Mutations in a nanobody modelled against the transcriptional regulator MraZ

The binder covers a surface of the bacterial protein MraZ formed by helices and neighbouring loops and strands, where charged side chains lie beside a hydrophobic patch. None of these binders has been made or assayed, so structures and binding effects alike are computed.

Target sequence: MFIGEYSHSIDEKGRLSVPVKFRADLATGAVLTRGLDGCLWLYTVEEWQKIADEVSALPITQKKARSFSRFVLSGAMDLNLDKAGRINCPKYLNDYAGIKNKVVITGMHNRLEIWAEEKWSKFRDEMEKNSDEVAEELENIGF

Starting nanobody: DVQLQASGGGSVQAGGSLRLSCVASQNVLFFDFMGWYRQVPGSQRERVALIIDSVTFLAGSVEGRFTISRDNAKNSIYLQMNNLKPEDSAVYYCRAYRGRDYWGQGTQVTVSS

Co-folded model of the target and the binder:
């Protein structure tokens, strides 16, 4: 189970330290791919196989399904942790996610998400604003 | 643990509409994918609709007639079924995946000519 939020940096060679608590789960291999909303998704091989099976079973006669399959599957990269517990994030994935240096790694139960820090900050600010607005609306109607 | 409760089935004449609901005991935003499947006796379950994160897909046989949607405030997904045909008659099951598969108990849809 992947949970939590961790601030890290990616180095000039594209190497990113995986939080220690997740390294055992990723020891037999990991898959990094493009995520929705402009982040990266990092899976164990086992979880990736489940996602890949679902995506590859999408109806190939539909343009939307083919486009989604190419987005997720053809961009995916098999990775291994090095001795220092780092993964090497390919340039094309870092470019997609806007990752240059500072990142936030978030746990999403069955995957990790890797965000450029600036994008994560904007996303979090929007979530907090929307939550405040919902709470204010509930107060206005007597909650 | 995660529970899924499907409802909204029933009998309808061809050309009619039904809306199936699936209520989850956990927030639906945490599932990697959710979907609707259907099964006639003696056949394998077939996928009717799928939502992966925020992207939706429909089987070719129902595209243009069915819509899958999600309501986060009600921890629910829906299957809106329009222009129903007799071949749409089946038991409809909702599915959610979060580390493992979860299945609802199913709801019967019967479409008469």
């Amino acid at each position: 189970m992947f949970i939590g939020e961790y601030s890290h940096s990616i180095d000039e060679k594209g190497r990113l330290s995986v939080p220690v608590k997740f390294r055992a789960d990723l020891a037999t291999g990991a898959v990094l791919t493009r995520g929705l909303d402009g982040c990266l998704w990092l899976y164990t091989v086992e979880e990736w196989q489940k996602i890949a099976d679902e995506v590859s079973a999408l109806p190939i006669t539909q343009k939307k399904a083919r486009s989604f399959s190419r987005f997720v599957l053809s961009g995916a990269m098999d990775l291994n942790l090095d001795k220092a517990g780092r993964i090497n994030c390919p340039k094309y994935l870092n470019d997609y996610a806007g990752i240059k240096n500072k990142v936030v790694i978030t746990g999403m139960h069955n995957r990790l998400e890797i965000w450029a820090e600036e994008k994560w900050s904007k996303f979090r600010d929007e979530m907090e604003k929307n939550s405040d607005e919902v709470a204010e609306e509930l107060e206005n109607i007597g909650f | 643990d995660v529970q899924l409760q499907a409802s909204g089935g029933g009998s309808v004449q061809a050309g009619g509409s039904l809306r199936l609901s699936c209520v989850a005991s956990q927030n639906v935003l945490f599932f990697d994918f959710m979907g609707w499947y259907r099964q006639v006796p003696g056949s394998q379950r077939e996928r009717v609709a799928l939502i992966i994160d925020s992207v939706t897909f429909l089987a070719g046989s129902v595209e243009g007639r069915f819509t899958i949607s999600r309501d986060n405030a009600k921890n629910s997904i829906y299957l809106q079924m329009n222009n129903l045909k007799p071949e749409d008659s089946a038991v409809y099951y909702c599915r959610a995946y979060r580390g493992r598969d979860y299945w609802g108990q199913g709801t019967q849809v019967t479409v008469s000519s």

Residues are numbered sequentially along each chain, without an antibody numbering scheme. Each variant is compared with the parent, meaning the best design up to that point.

Carrying F57->W in CDR2, the binder is predicted to bind less well than the parent. The parent's F57 packs against L58, K64, A65 and F68 of the target. Tryptophan is also aromatic but may be too bulky for this site; the variant has no reliable pose with which to check.

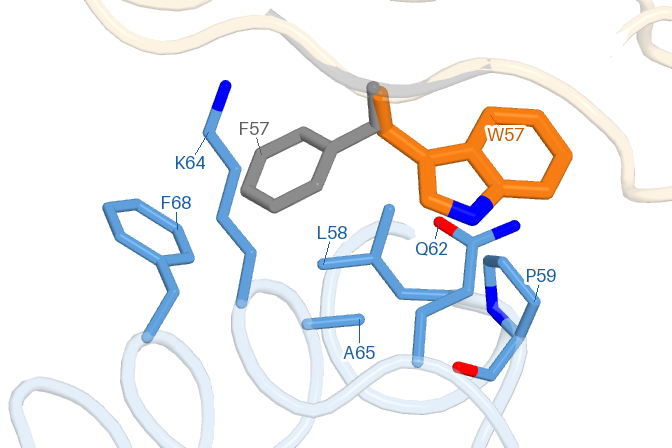
F57->W laid onto the parent's pose near target L58, K64, A65 and F68, with the old side chain gray, the new one orange and target residues blue. Each close-up shows one of several predicted models, with close polar atoms joined by dashes; the text goes by what most predictions agree on, which may be fewer bonds.

For F57->M, the comparison with the parent gives weaker predicted binding. Methionine is hydrophobic, but its flexible chain probably substitutes poorly for a flat, rigid ring against target L58 and F68. Its actual placement is uncertain.

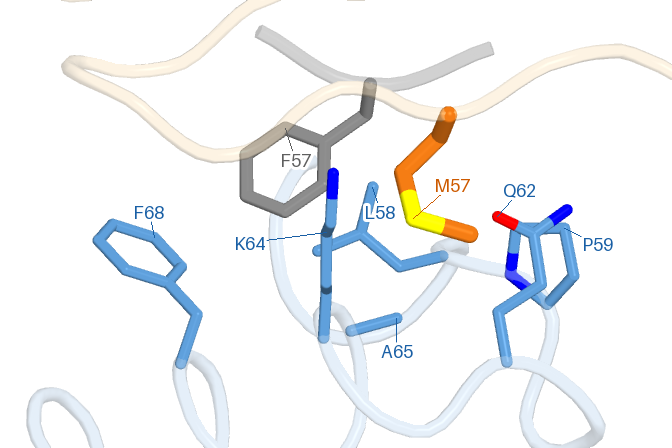
F57->M with target L58, K64, A65 and F68.

The predicted outcome of F57->P is a loss of affinity. Proline offers much less surface to the hydrophobic patch and restricts the backbone between binder T56 and L58, whose main chains both hydrogen-bond to the target. Either effect could contribute, although the model settles on no clear arrangement.

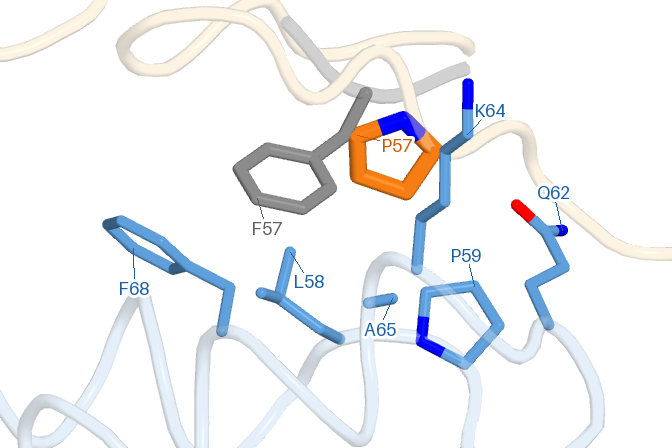
F57->P with target L58, K64, A65 and F68.

Following T56->S, computed affinity stays close to that of the parent. T56, in CDR2, hydrogen-bonds to target K64 through its backbone, which serine could do equally well. The variant's pose is too uncertain to confirm this, and the parent is retained.

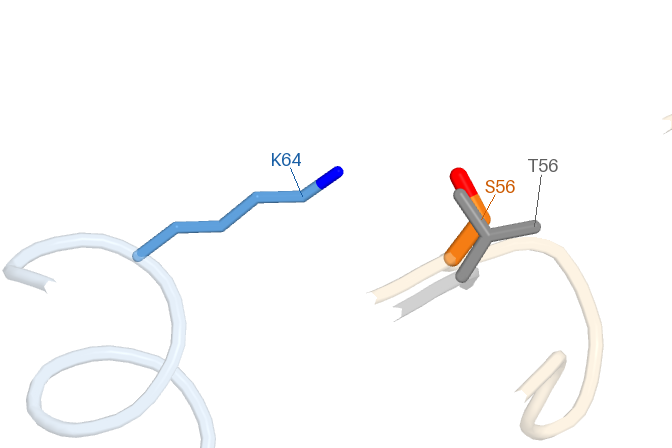
T56->S with target K64.

One would expect the F57->N variant to bind more weakly than the parent. A small polar amide takes the place of the ring that rests on target L58, A65 and F68, and no dependable pose emerges. Together, the substitutions here suggest that the site favors the shape of phenylalanine as well as its hydrophobicity.

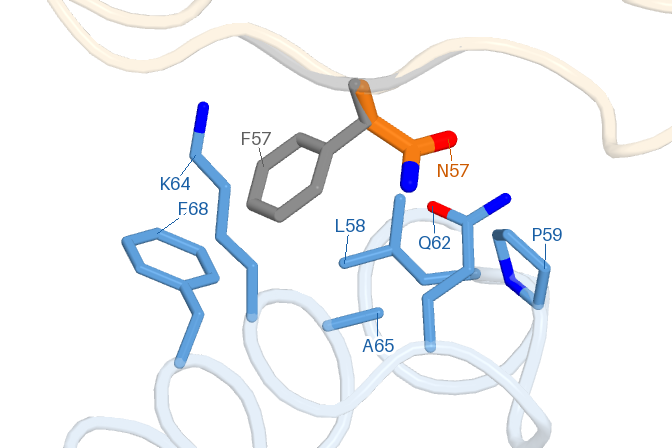
F57->N laid onto the parent's pose near target L58, K64, A65 and F68.

With Y97->D in CDR3, the binder is predicted to bind worse than the parent. Y97 hydrogen-bonds to target E47 and lies against K50. Aspartate cannot be placed with confidence, but it presumably gives up the ring's packing and brings a negative charge near E47.

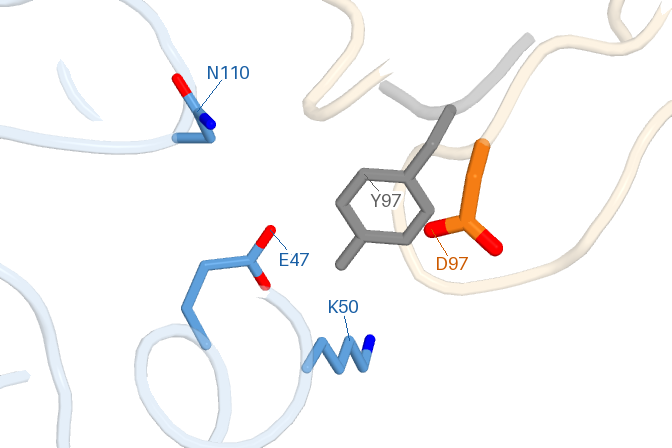
Y97->D with target E47, K50 and N110.

Set against the parent, L58->Y gives about the same predicted binding. The binder's L58, in CDR2, reaches target Q62 through a backbone hydrogen bond, so its side chain may matter little. The variant's geometry is unresolved, and leucine stays.

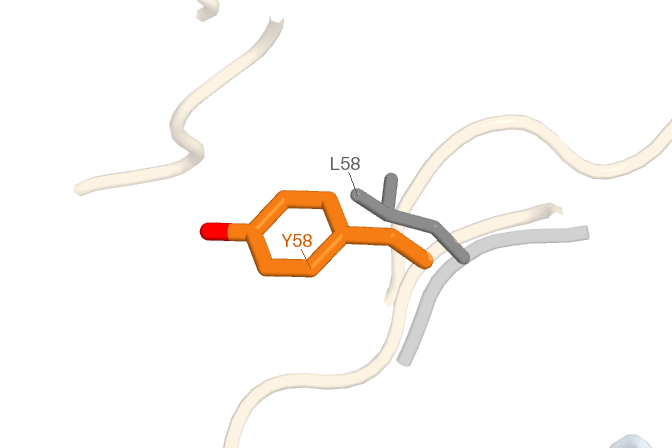
L58->Y, with no target residue near enough to be drawn.

For D101->E, the prediction is essentially no change in affinity. This CDR3 aspartate has no persistent target contact in the parent, and glutamate keeps its charge while adding a little length. The variant yields no trustworthy pose and is not adopted.

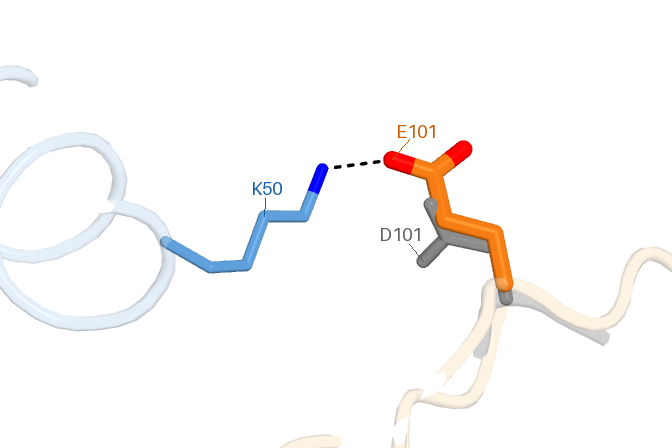
D101->E with target K50.

After F30->I in CDR1, computed affinity increases relative to the parent. Neither phenylalanine nor isoleucine makes steady contact with the target at this stage, so the contacts do not explain the gain. The variant becomes the parent.

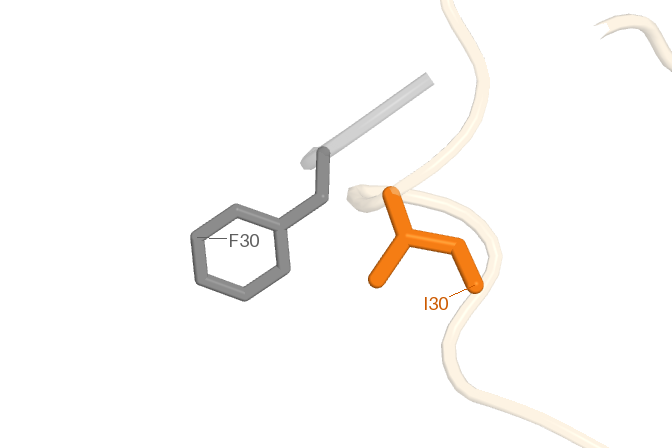
F30->I, with no target residue within drawing range.

The Y97->V variant is expected to bind more weakly than this new parent. Valine has neither the hydroxyl with which tyrosine bonds to target E47 nor its broad face for K50, and the resulting pose is uncertain. Since neutral valine and acidic aspartate both lose ground, the missing tyrosine side chain is a likelier common cause than charge.

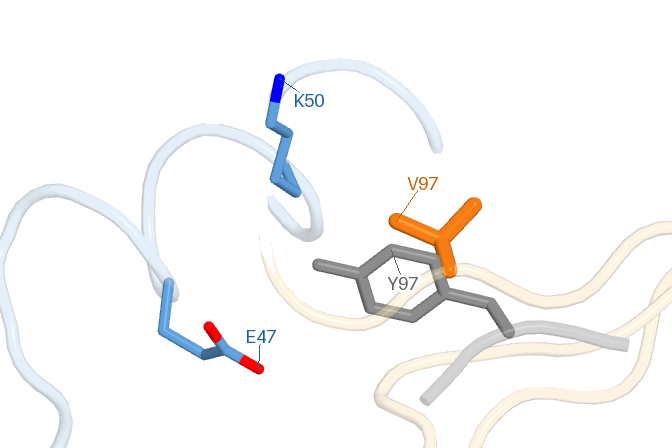
Y97->V with target E47 and K50.

Carrying R95->I in CDR3, the binder is predicted to bind far worse than the parent. R95 forms a salt bridge with target E54, which a short, uncharged isoleucine cannot make. No convincing pose is obtained, but the size of the loss suggests that this charge pair is an anchor of the interface.

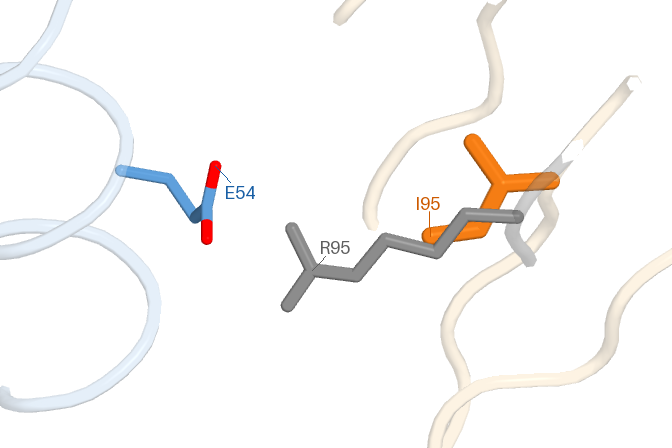
R95->I with target E54.

On the I30 background, L58->Y again gives predicted binding equivalent to the parent's. This time the pose is interpretable, and tyrosine keeps the backbone hydrogen bond to target Q62. That supports a main-chain role for this position, and the parent is unchanged.

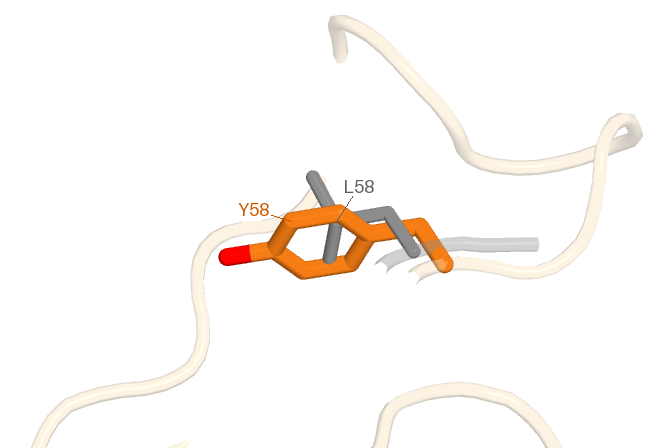
L58->Y on the I30 background, with no target residue close enough to be drawn.

The predicted outcome of G99->K in CDR3 is a gain of affinity. Glycine has no lasting target contact, and lysine only grazes target E47. The larger changes are elsewhere: binder R98 gives up its hydrogen bond and packing with H109, forms a salt bridge with E47 and rests on N110. Binder D32 also comes to lie against E47, while F33 loses contact with I51. The benefit may therefore come from a repositioned loop and added positive charge near an acidic residue. K99 is carried forward.

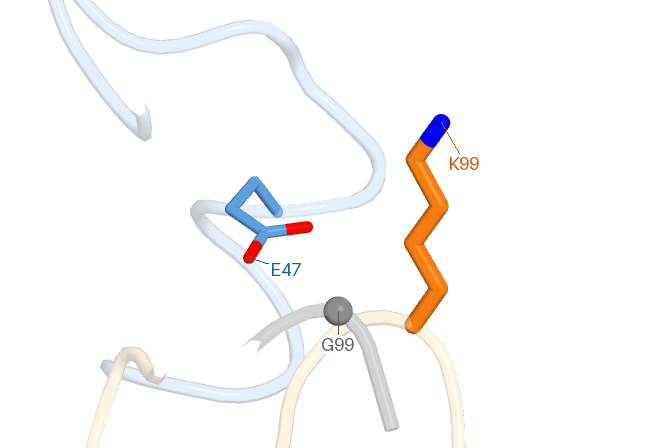
G99->K with target E47.

Following D32->S in CDR1, computed affinity rises greatly over that of the parent. D32 packs against target E47 and I51 and hydrogen-bonds to N110, but holds its negative charge close to that of E47. Serine keeps the packing and hydrogen-bonds to E47 instead. The backbones of binder I30 and F31 now bond to N110, and F33 regains I51. Exchanging a repulsion for a hydrogen bond plausibly lets the whole loop seat better. This variant becomes the parent.

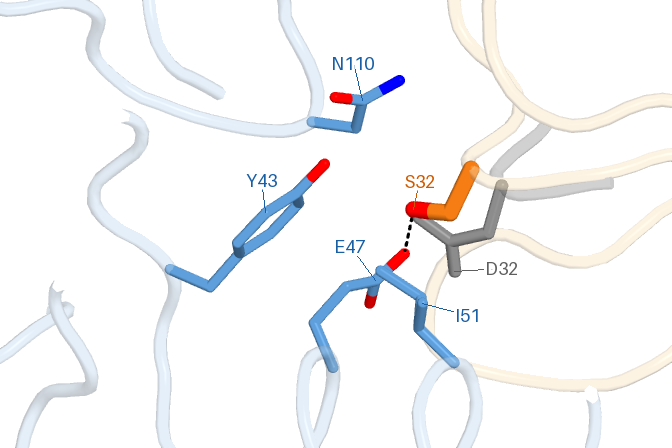
D32->S with target Y43, E47, I51 and N110.

One would expect the F33->L variant to bind more weakly than the parent. F33, in CDR1, spans target K50, I51 and E54, whereas leucine reaches only K50 and E54. Framework contacts suffer too: binder Y37 loses its hydrogen bond to E54, and R47 loses its bond to the E54 backbone and its packing on A57. The ring appears to help position the binder along this helix, and F33 is kept.

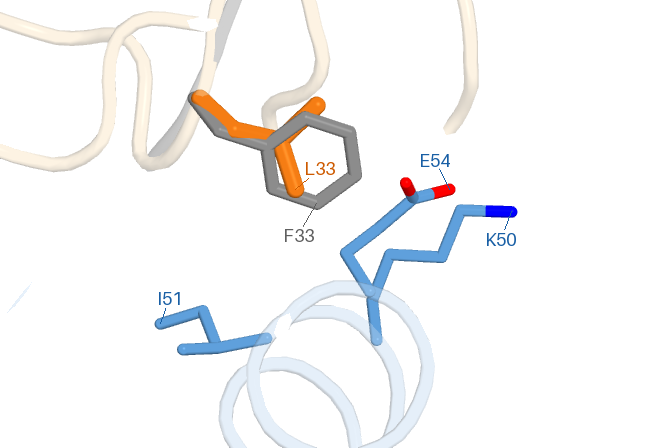
F33->L with target K50, I51 and E54.

The best design overall carries F30->I + G99->K + D32->S. It is predicted to bind far better than the starting nanobody, and its interface is modelled with confidence.

Final sequence: DVQLQASGGGSVQAGGSLRLSCVASQNVLIFSFMGWYRQVPGSQRERVALIIDSVTFLAGSVEGRFTISRDNAKNSIYLQMNNLKPEDSAVYYCRAYRKRDYWGQGTQVTVSS

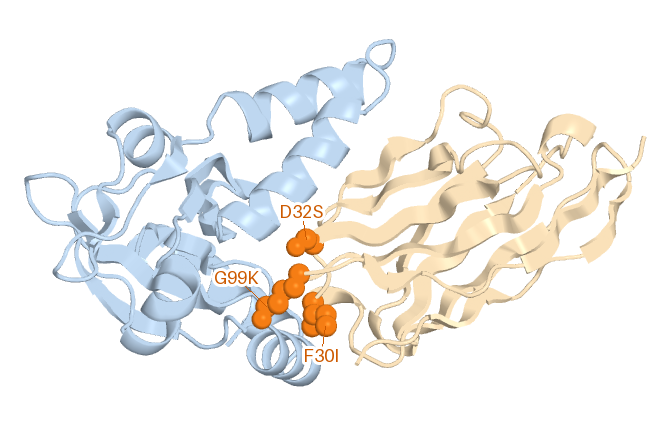
The final complex, with the target pale blue, the binder pale orange and the side chains that differ from the start as orange spheres.

The predictions favor a binder that covers the hydrophobic parts of this surface with aromatic rings and complements its acidic residues. Phenylalanine is preferred at binder position 57, against target L58, K64, A65 and F68, and at 33, across K50, I51 and E54. Tyrosine is preferred at 97, beside E47 and K50. Target E54 calls for arginine at 95, supported by framework Y37 and R47. Around target E47, the models favor a small neutral hydrogen-bonding residue at 32, with R98 and K99 nearby.

Isoleucine is favored over phenylalanine at 30, where it packs on target H109 in the final model, although the reason for its initial benefit is unclear. Positions 56 and 58 bind through the backbone and tolerate the substitutions tried, while 101, which pairs with target K50 in the final model, accepted either acidic residue in the starting design. The predictions argue against placing an acid beside target E47, removing the arginine that meets E54, or replacing the rings at 33, 57 and 97 with smaller side chains or, at 57, a larger one.